Designing a minibinder against a bacterial DUF6883 domain

The target is a bacterial protein containing a DUF6883 domain, and the sequence used here may cover only one domain of it.

Target sequence: MKLGEIASRLVIDPRKLTEYALDSDNPLGRHKALVFEKRLGFSKTNATSLQRQIEALATSTEAVLQRTDQYGRHYRVDIEVSGAAGQQAVVRTGWTIAPGSDTAQFVTCYVVRNA

The starting design is a 94-residue minibinder: SSFAHVKAEAKVGGRTYTASIDVDLANGEVEVKLSDESEKAKVLEAEFYYAEETPDRARLTVTATVEYDGKKYTVVLAVDIDKDGNATARQLPQ

Folding the sequences together gives this model.
């Protein structure tokens, strides 16, 4: 089932990218940020390019239910992302849909190891 | 460090084990080991997802498939990691 069939709206707080996934100064996120830069050429300065690809691709991509709990339904969506220089990698995105909500809230993303 | 190491008690098949959890945050991988692994109880696989990430902490849900006495169980563990790298863990209901 595609994420867009599960949720009617996606919300991405841009700070999830600029302050976490692409923030090399954040101790919790810096290792993700270094991989994004090395594999895809993404950093804080071009974070909007990554966000646009997630927004364009996540709704039409298979969403895998990971768990349902008191906070809602937790899905992963793995998308093929293109870097600014034509690099390709799979980016794992995490989403939560709160109980009674039709909105998928972006949690985080990271580059996954090649299969 | 890109790794978090933490322990929690976990019930599997009516027995209590200490689960050792090693999270590789850079690669999105996790390893779970039980304190007394044997033919009767062993971890087959584990994965995690982020339940929440804020500026000062990450909350992970770790799921492990454990085989106990020929039967498979899902063990669910919550792992909280702060920005200093301190981690705590506890078992959640399946």
């Amino acid at each position: 089932m595609k994420l867009g069939e599960i949720a009617s709206r996606l919300v991405i707080d841009p700070r999830k990218l600029t302050e976490y996934a692409l923030d090399s100064d954040n101790p919790l996120g810096r290792h993700k940020a270094l991989v994004f830069e090395k594999r895809l050429g993404f950093s804080k300065t071009n974070a909007t390019s990554l966000q646009r690809q997630i927004e364009a691709l996540a709704t039409s991509t298979e969403a895998v239910l990971q768990r349902t709990d008191q906070y809602g339904r937790h899905y992963r969506v793995d998308i093929e992302v293109s870097g600014a220089a034509g690099q390709q990698a799979v980016v794992r995105t995490g989403w939560t849909i709160a109980p009674g909500s039709d909105t998928a809230q972006f949690v985080t993303c990271y580059v996954v190891r090649n299969a | 460090s890109s790794f978090a190491h933490v322990k929690a008690e976990a019930k599997v098949g009516g027995r209590t084990y200490t689960a050792s959890i090693d999270v590789d945050l850079a690669n999105g991988e996790v390893e779970v080991k039980l304190s007394d692994e044997s033919e009767k109880a062993k971890v087959l696989e584990a994965e995690f997802y982020y339940a929440e990430e804020t500026p000062d902490r990450a909350r992970l849900t770790v799921t492990a498939t454990v085989e106990y006495d020929g039967k498979k169980y899902t063990v669910v563990l919550a792992v909280d990691i702060d920005k200093d790298g301190n981690a705590t863990a506890r078992q959640l209901p399946q």

The site on the target spans helices (Lys16, His31, Lys32, Val35), strands (Gln66, Arg67, His74, Val107, Thr108, Tyr110) and loops (Tyr20, Asn26, Leu28, Arg113). All structures and binding effects described here are computed, and only experiments could confirm them.

Each mutant carries one or more edits to the binder and is compared with the reference, the best design so far. The starting design is the first reference.

Mutant 1. Ile81Val leaves predicted affinity essentially unchanged. Binder Ile81, on strand 6, rests against target Leu28, and valine, one carbon shorter, only grazes it. This small hydrophobic contact seems to contribute little, and the reference keeps isoleucine.

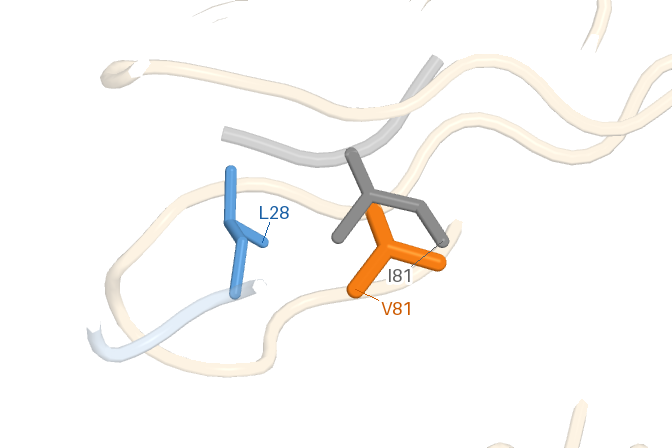
Ile81Val beside target Leu28, with the old side chain gray, the new one orange and target residues blue. These views use one predicted model apiece and draw its polar contacts as dashes; the text counts only contacts that most of the models share.

Mutant 2. With Ser2Asp/Glu53Leu/Pro55Asp, predicted affinity falls sharply. In the reference, binder loop residues Ser2 and Pro55 touch target His31 and Tyr20, respectively. Glu53, on strand 4, forms a salt bridge with target Lys32, hydrogen-bonds to Thr108, makes a backbone hydrogen bond with Lys16 and lies against Tyr20. The mutant cannot be placed reliably on the target. Leucine's lack of charge and side-chain hydrogen bonds is a plausible cause, although the other edits may share the blame.

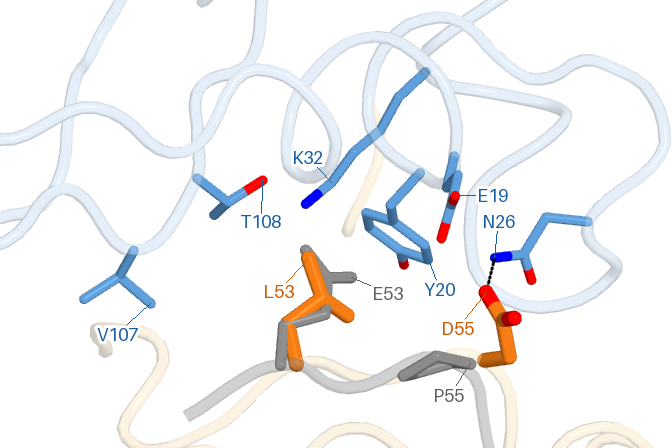
Glu53Leu and Pro55Asp with target Glu19, Tyr20, Asn26, Lys32, Val107 and Thr108.

Mutant 3. Asp56Arg is expected to hurt binding. Binder Asp56 sits in a loop and only brushes target Leu28, and with arginine the binding geometry becomes uncertain. So faint a contact does not explain the loss, though reversing the charge may be unfavorable near a site rich in lysine and arginine.

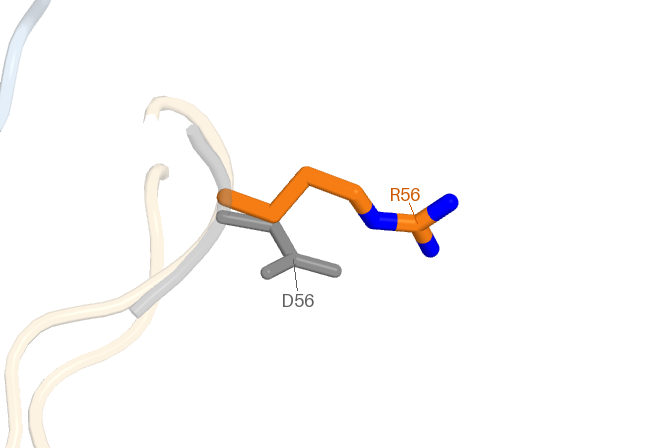
Asp56Arg, with no target residue close enough to be drawn.

Mutant 4. Ala51Ile/Thr54Val/Lys83Val lowers predicted affinity. On binder strand 4, Ala51 lightly touches target Thr96 and Val107, and Thr54 skims Tyr20 and Leu28. Binder loop residue Lys83 leans on Leu28. All the replacements are more hydrophobic, yet no dependable complex emerges, and their individual effects cannot be separated.

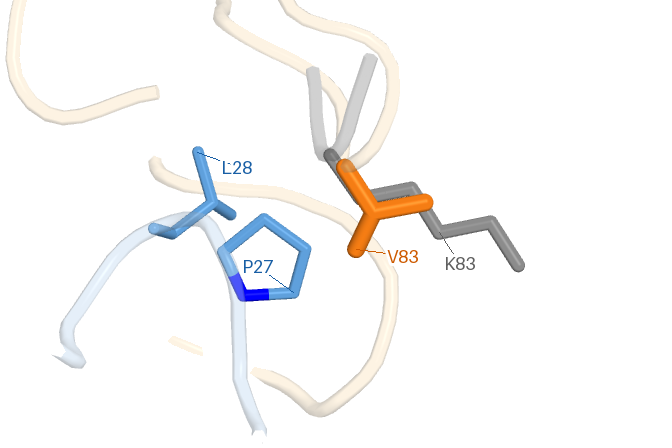
Lys83Val with target Pro27 and Leu28.

Mutant 5. Asp24Glu makes no appreciable difference to predicted affinity. Binder Asp24, on strand 2, makes marginal contact with target Arg113. Glutamate preserves the charge and adds reach, but finds no lasting partner on the target, so the aspartate stays.

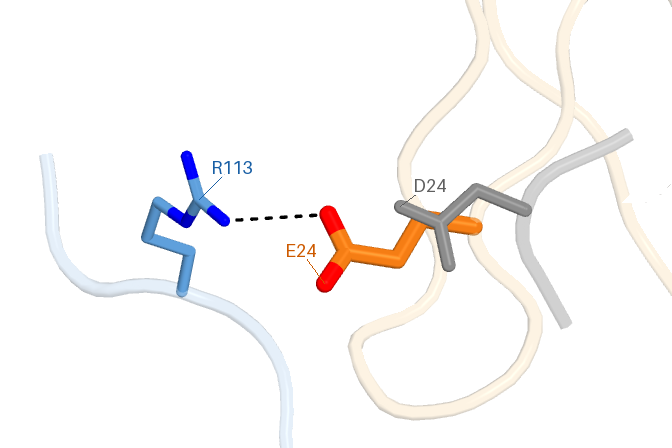
Asp24Glu near target Arg113.

Mutant 6. Ser2Tyr/Tyr50Ile/Gln94Trp is expected to hurt binding badly. Binder Tyr50, on strand 4, lies against target Lys32, Thr108 and Tyr110. Near the ends of the binder chain, Ser2 touches target His31 and Gln94 grazes Arg67. The mutant removes one aromatic side chain and adds bulky ones at both ends, but with no trustworthy model of the complex, the damage cannot be traced to any one edit.

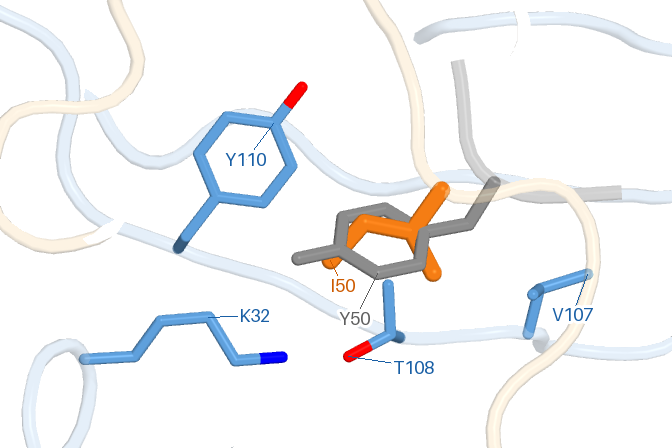
Tyr50Ile with target Lys32, Val107, Thr108 and Tyr110.

Mutant 7. Asp82Ile brings predicted affinity down. At this position on binder strand 6, aspartate and isoleucine alike only brush target Leu28, so the contacts offer no explanation. As in mutant 3, the binder loses a negative charge, which may matter against this basic site.

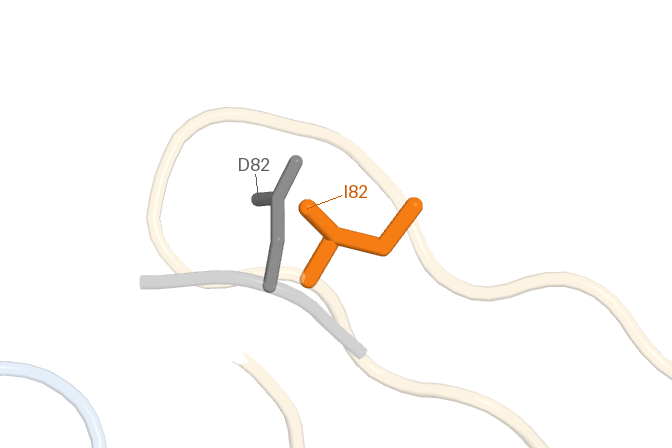
Asp82Ile, with no target residue near enough to appear.

Mutant 8. For Glu52Met/Thr61Ser/Leu92Tyr, predicted affinity falls. On binder strand 4, methionine loses the light touch that Glu52 has on target Val107. On strand 5, Ser61 grazes target Arg67 just as threonine does. Binder loop residue Tyr92 presses on Arg67 more fully than leucine, but neighboring Pro93 loses its backbone hydrogen bond to that arginine. The exchange may be a poor one, though no edit is tested alone.

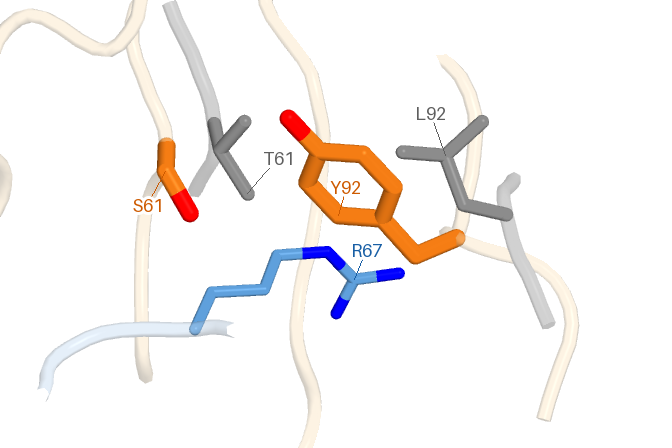
Leu92Tyr and Thr61Ser around target Arg67.

Mutant 9. Glu29Ile is expected to hurt. Binder Glu29, on strand 3, forms a salt bridge with target Arg113, whereas isoleucine holds no steady contact with the target. A new backbone hydrogen bond between binder Leu25 and target His31 apparently fails to make up for the lost charge pair.

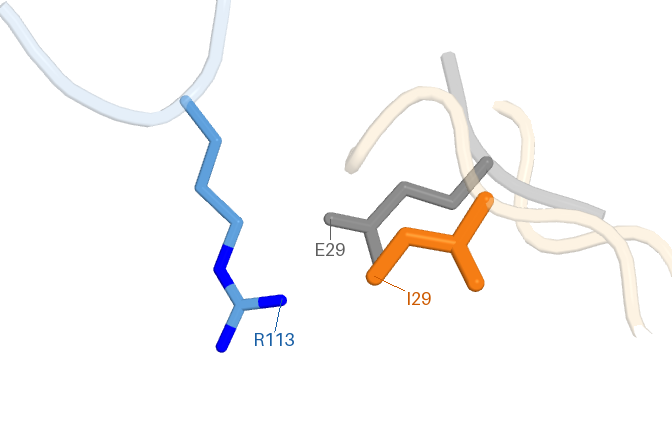
Glu29Ile opposite target Arg113.

Mutant 10. Glu29Met reduces predicted affinity. Methionine is flexible and closer to glutamate in shape, yet it also loses the salt bridge to target Arg113 and settles on no other partner. Together with mutant 9, this suggests that the position needs its negative charge.

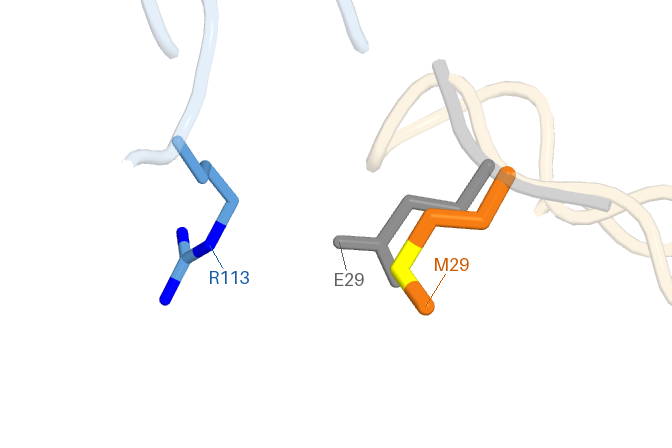
Glu29Met opposite target Arg113.

Mutant 11. With Asn27Val/Tyr49Phe/Tyr50Val, predicted affinity rises sharply, and this mutant becomes the reference. In a binder loop, Val27 keeps the contact that asparagine makes with target Arg113 and adds a hydrophobic one with Val35. On strand 4, Phe49 lies against target Gln66, Arg67 and His74 as tyrosine does, so the hydroxyl appears dispensable. Val50 retains target Thr108, gives up Lys32 and Tyr110, and picks up Val107. Elsewhere, binder Lys83 comes away from target Leu28. A closer nonpolar fit may explain the gain, but the credit belongs to the edits as a group.

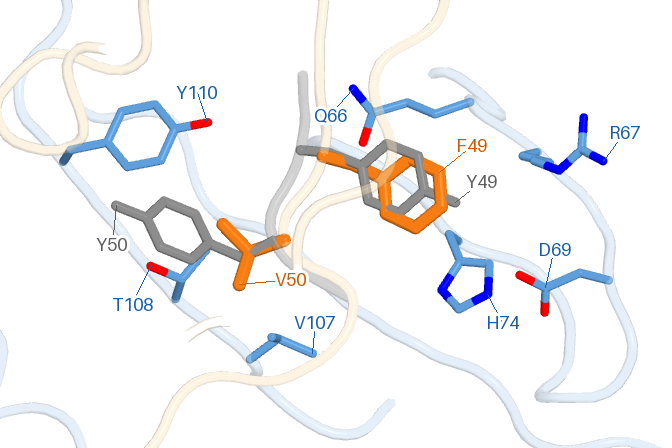
Tyr49Phe and Tyr50Val with target Gln66, Arg67, Asp69, His74, Val107, Thr108 and Tyr110.

Mutant 12. Ser2Tyr/Val50His/Gln94Trp causes a steep fall in predicted affinity. Binder Val50 sits against target Val107 and Thr108, while Ser2 now only skims Leu28 and His31, and Gln94 skims Arg67. The mutant's placement is unreliable. Histidine is larger and more polar than valine and may fit poorly, but the bulky terminal edits also appear in mutant 6 and could account for both losses.

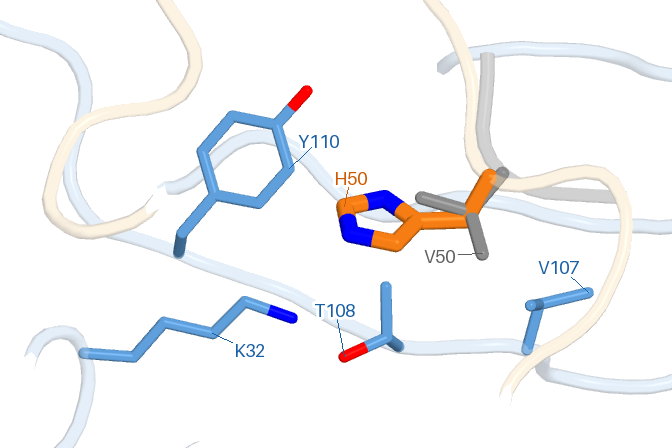
Val50His with target Lys32, Val107, Thr108 and Tyr110.

Mutant 13. Phe48Lys is expected to hurt binding. Binder Phe48, on strand 4, lightly touches target Gln66 and Tyr110. Lysine lies more firmly against Tyr110, binder Glu47 gains a hydrogen bond to target Gln66, and binder Leu25 meets target His31. However, binder Phe49 loses target Arg67, Val50 loses Val107, and Pro55 loses a backbone hydrogen bond to Asn26. The charged side chain may shift how the whole strand sits, at a net cost.

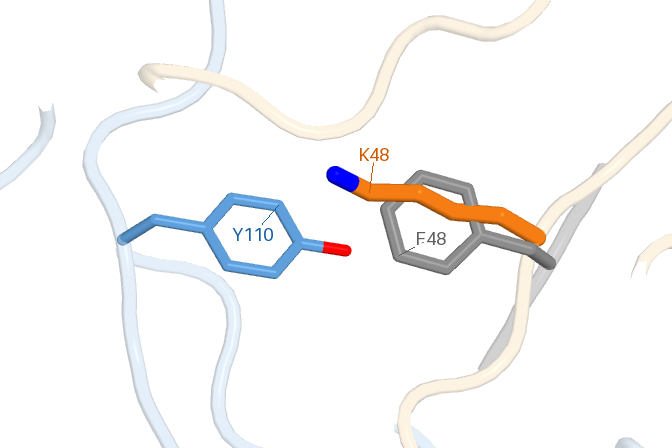
Phe48Lys beside target Tyr110.

Mutant 14. Phe48Met raises predicted affinity and is carried into the reference. Methionine grazes target Gln66 and Tyr110 just as phenylalanine does, and binder Val76 loses its contact with target Arg67, so the contacts do not account for the gain. The position may suit a side chain that is both flexible and uncharged, since phenylalanine and lysine each offer only one of those properties.

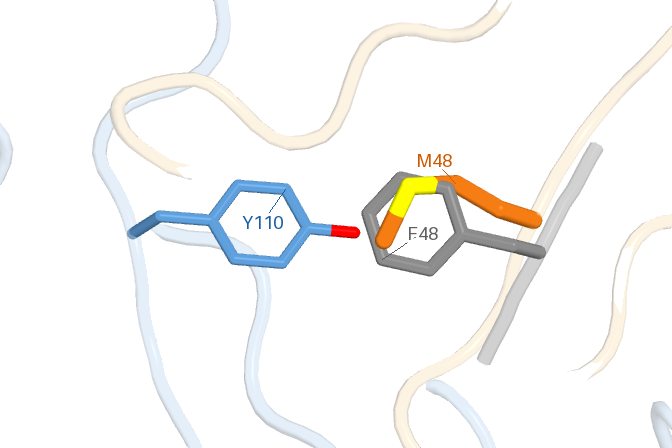
Phe48Met beside target Tyr110.

Mutant 15. Ala26Gln/Val50Thr/Glu53Asp is expected to hurt severely. Binder loop residue Ala26 nestles against target His31, Val50 meets Val107 and Thr108, and Glu53 ties together Lys16, Tyr20, Lys32 and Thr108. The edits enlarge the first side chain, make the second polar and shorten the third. No convincing binding arrangement results, and any of them could contribute.

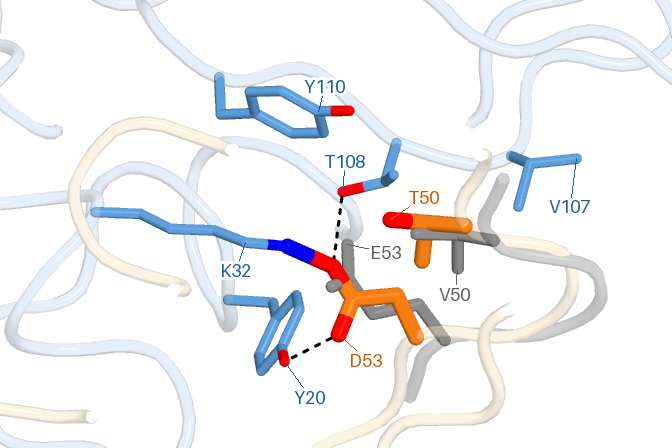
Glu53Asp and Val50Thr with target Tyr20, Lys32, Val107, Thr108 and Tyr110.

Mutant 16. Thr61Val is expected to help, and the reference adopts it. On binder strand 5, both residues only brush target Arg67, and binder Val27 loses its contact with target Val35, so the contacts leave the improvement unexplained. Exchanging a hydroxyl for a methyl group may stabilize the binder's own sheet. That would be consistent with the loss in mutant 8, which has serine here among other edits.

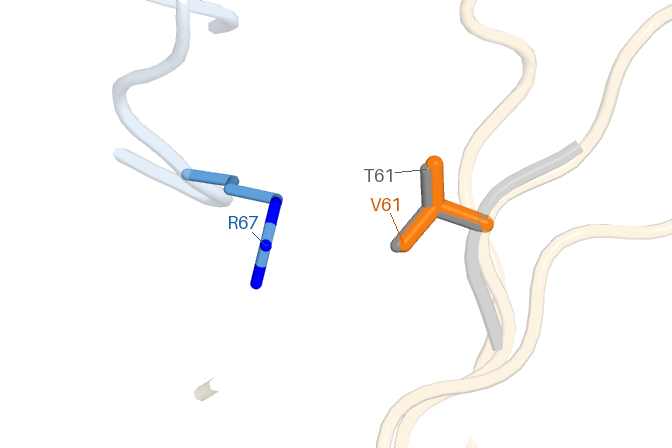
Thr61Val near target Arg67.

Mutant 17. With Glu53Asp alone, predicted affinity falls. Aspartate keeps the salt bridge to target Lys32, the hydrogen bonds to Tyr20 and Thr108, and the backbone hydrogen bond with Lys16. It also rests against Thr108, while binder Val27, Pro55 and Val61 gain contact with target Val35, Tyr20 and Arg67, respectively. Binder Pro93, however, loses its backbone hydrogen bond to target Arg67. The shorter side chain may reach its partners only by pulling the binder slightly out of position. More contacts need not mean a better design.

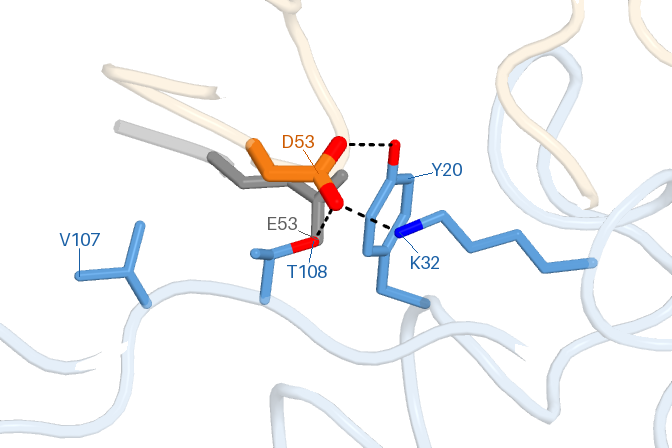
Glu53Asp with target Tyr20, Lys32, Val107 and Thr108.

Mutant 18. Glu29Asp holds predicted affinity about level, and the reference stands. Aspartate keeps the salt bridge to target Arg113, though it no longer lies along that residue, and binder Val27 regains target Val35. Set beside the losses with isoleucine and methionine, this suggests that charge matters more than length here.

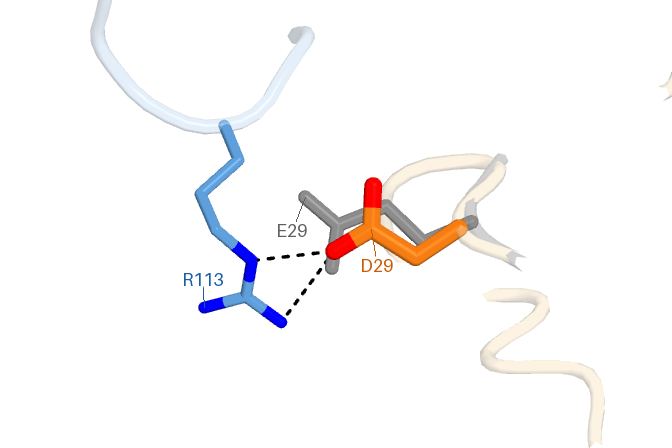
Glu29Asp opposite target Arg113.

The best design overall is mutant 16, which carries Asn27Val/Phe48Met/Tyr49Phe/Tyr50Val/Thr61Val. Its predicted affinity is far above that of the starting design, and its interface is modelled with confidence.

Final sequence: SSFAHVKAEAKVGGRTYTASIDVDLAVGEVEVKLSDESEKAKVLEAEMFVAEETPDRARLVVTATVEYDGKKYTVVLAVDIDKDGNATARQLPQ

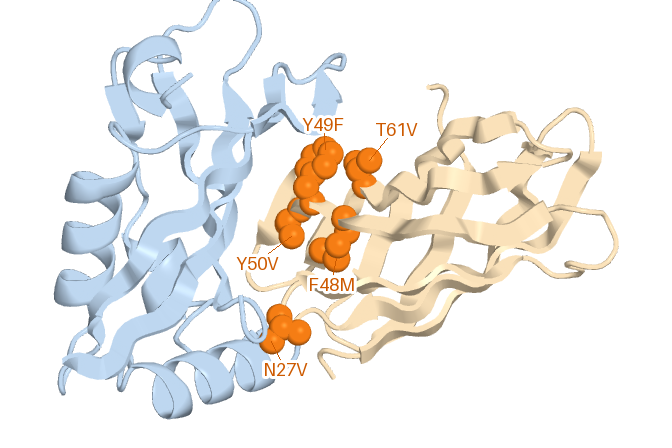
The final complex, with the target pale blue, the binder pale orange and the side chains that differ from the start as orange spheres.

The predictions favor a binder that meets this target's positive charges with acidic side chains. Binder position 53 does best as glutamate, pairing with target Lys32 and hydrogen-bonding to Tyr20 and Thr108. Position 29 accepts either glutamate or aspartate opposite target Arg113, which binder Asp24 also pairs with in the final model.

Beside Glu53 on strand 4, the favored arrangement has an aromatic ring at binder position 49 against target Gln66, Arg67 and His74, and a compact valine at 50 against Thr108. Phe49 and Val50 are supported only as a set with Val27, whereas Met48 and Val61 each improve predicted affinity alone despite little direct contact. Binder Ala26 rests on target His31, and backbone hydrogen bonds join binder Ser2, Glu53, Pro55 and Pro93 to target His31, Lys16, Asn26 and Arg67, respectively.

The predictions argue against removing the charge at binder position 29, shortening Glu53, placing a positive charge at 48 or 56, or replacing Asp82 with isoleucine. Bulky aromatics at the chain ends and polar residues at 50 are also suspect, although that evidence comes only from combined edits.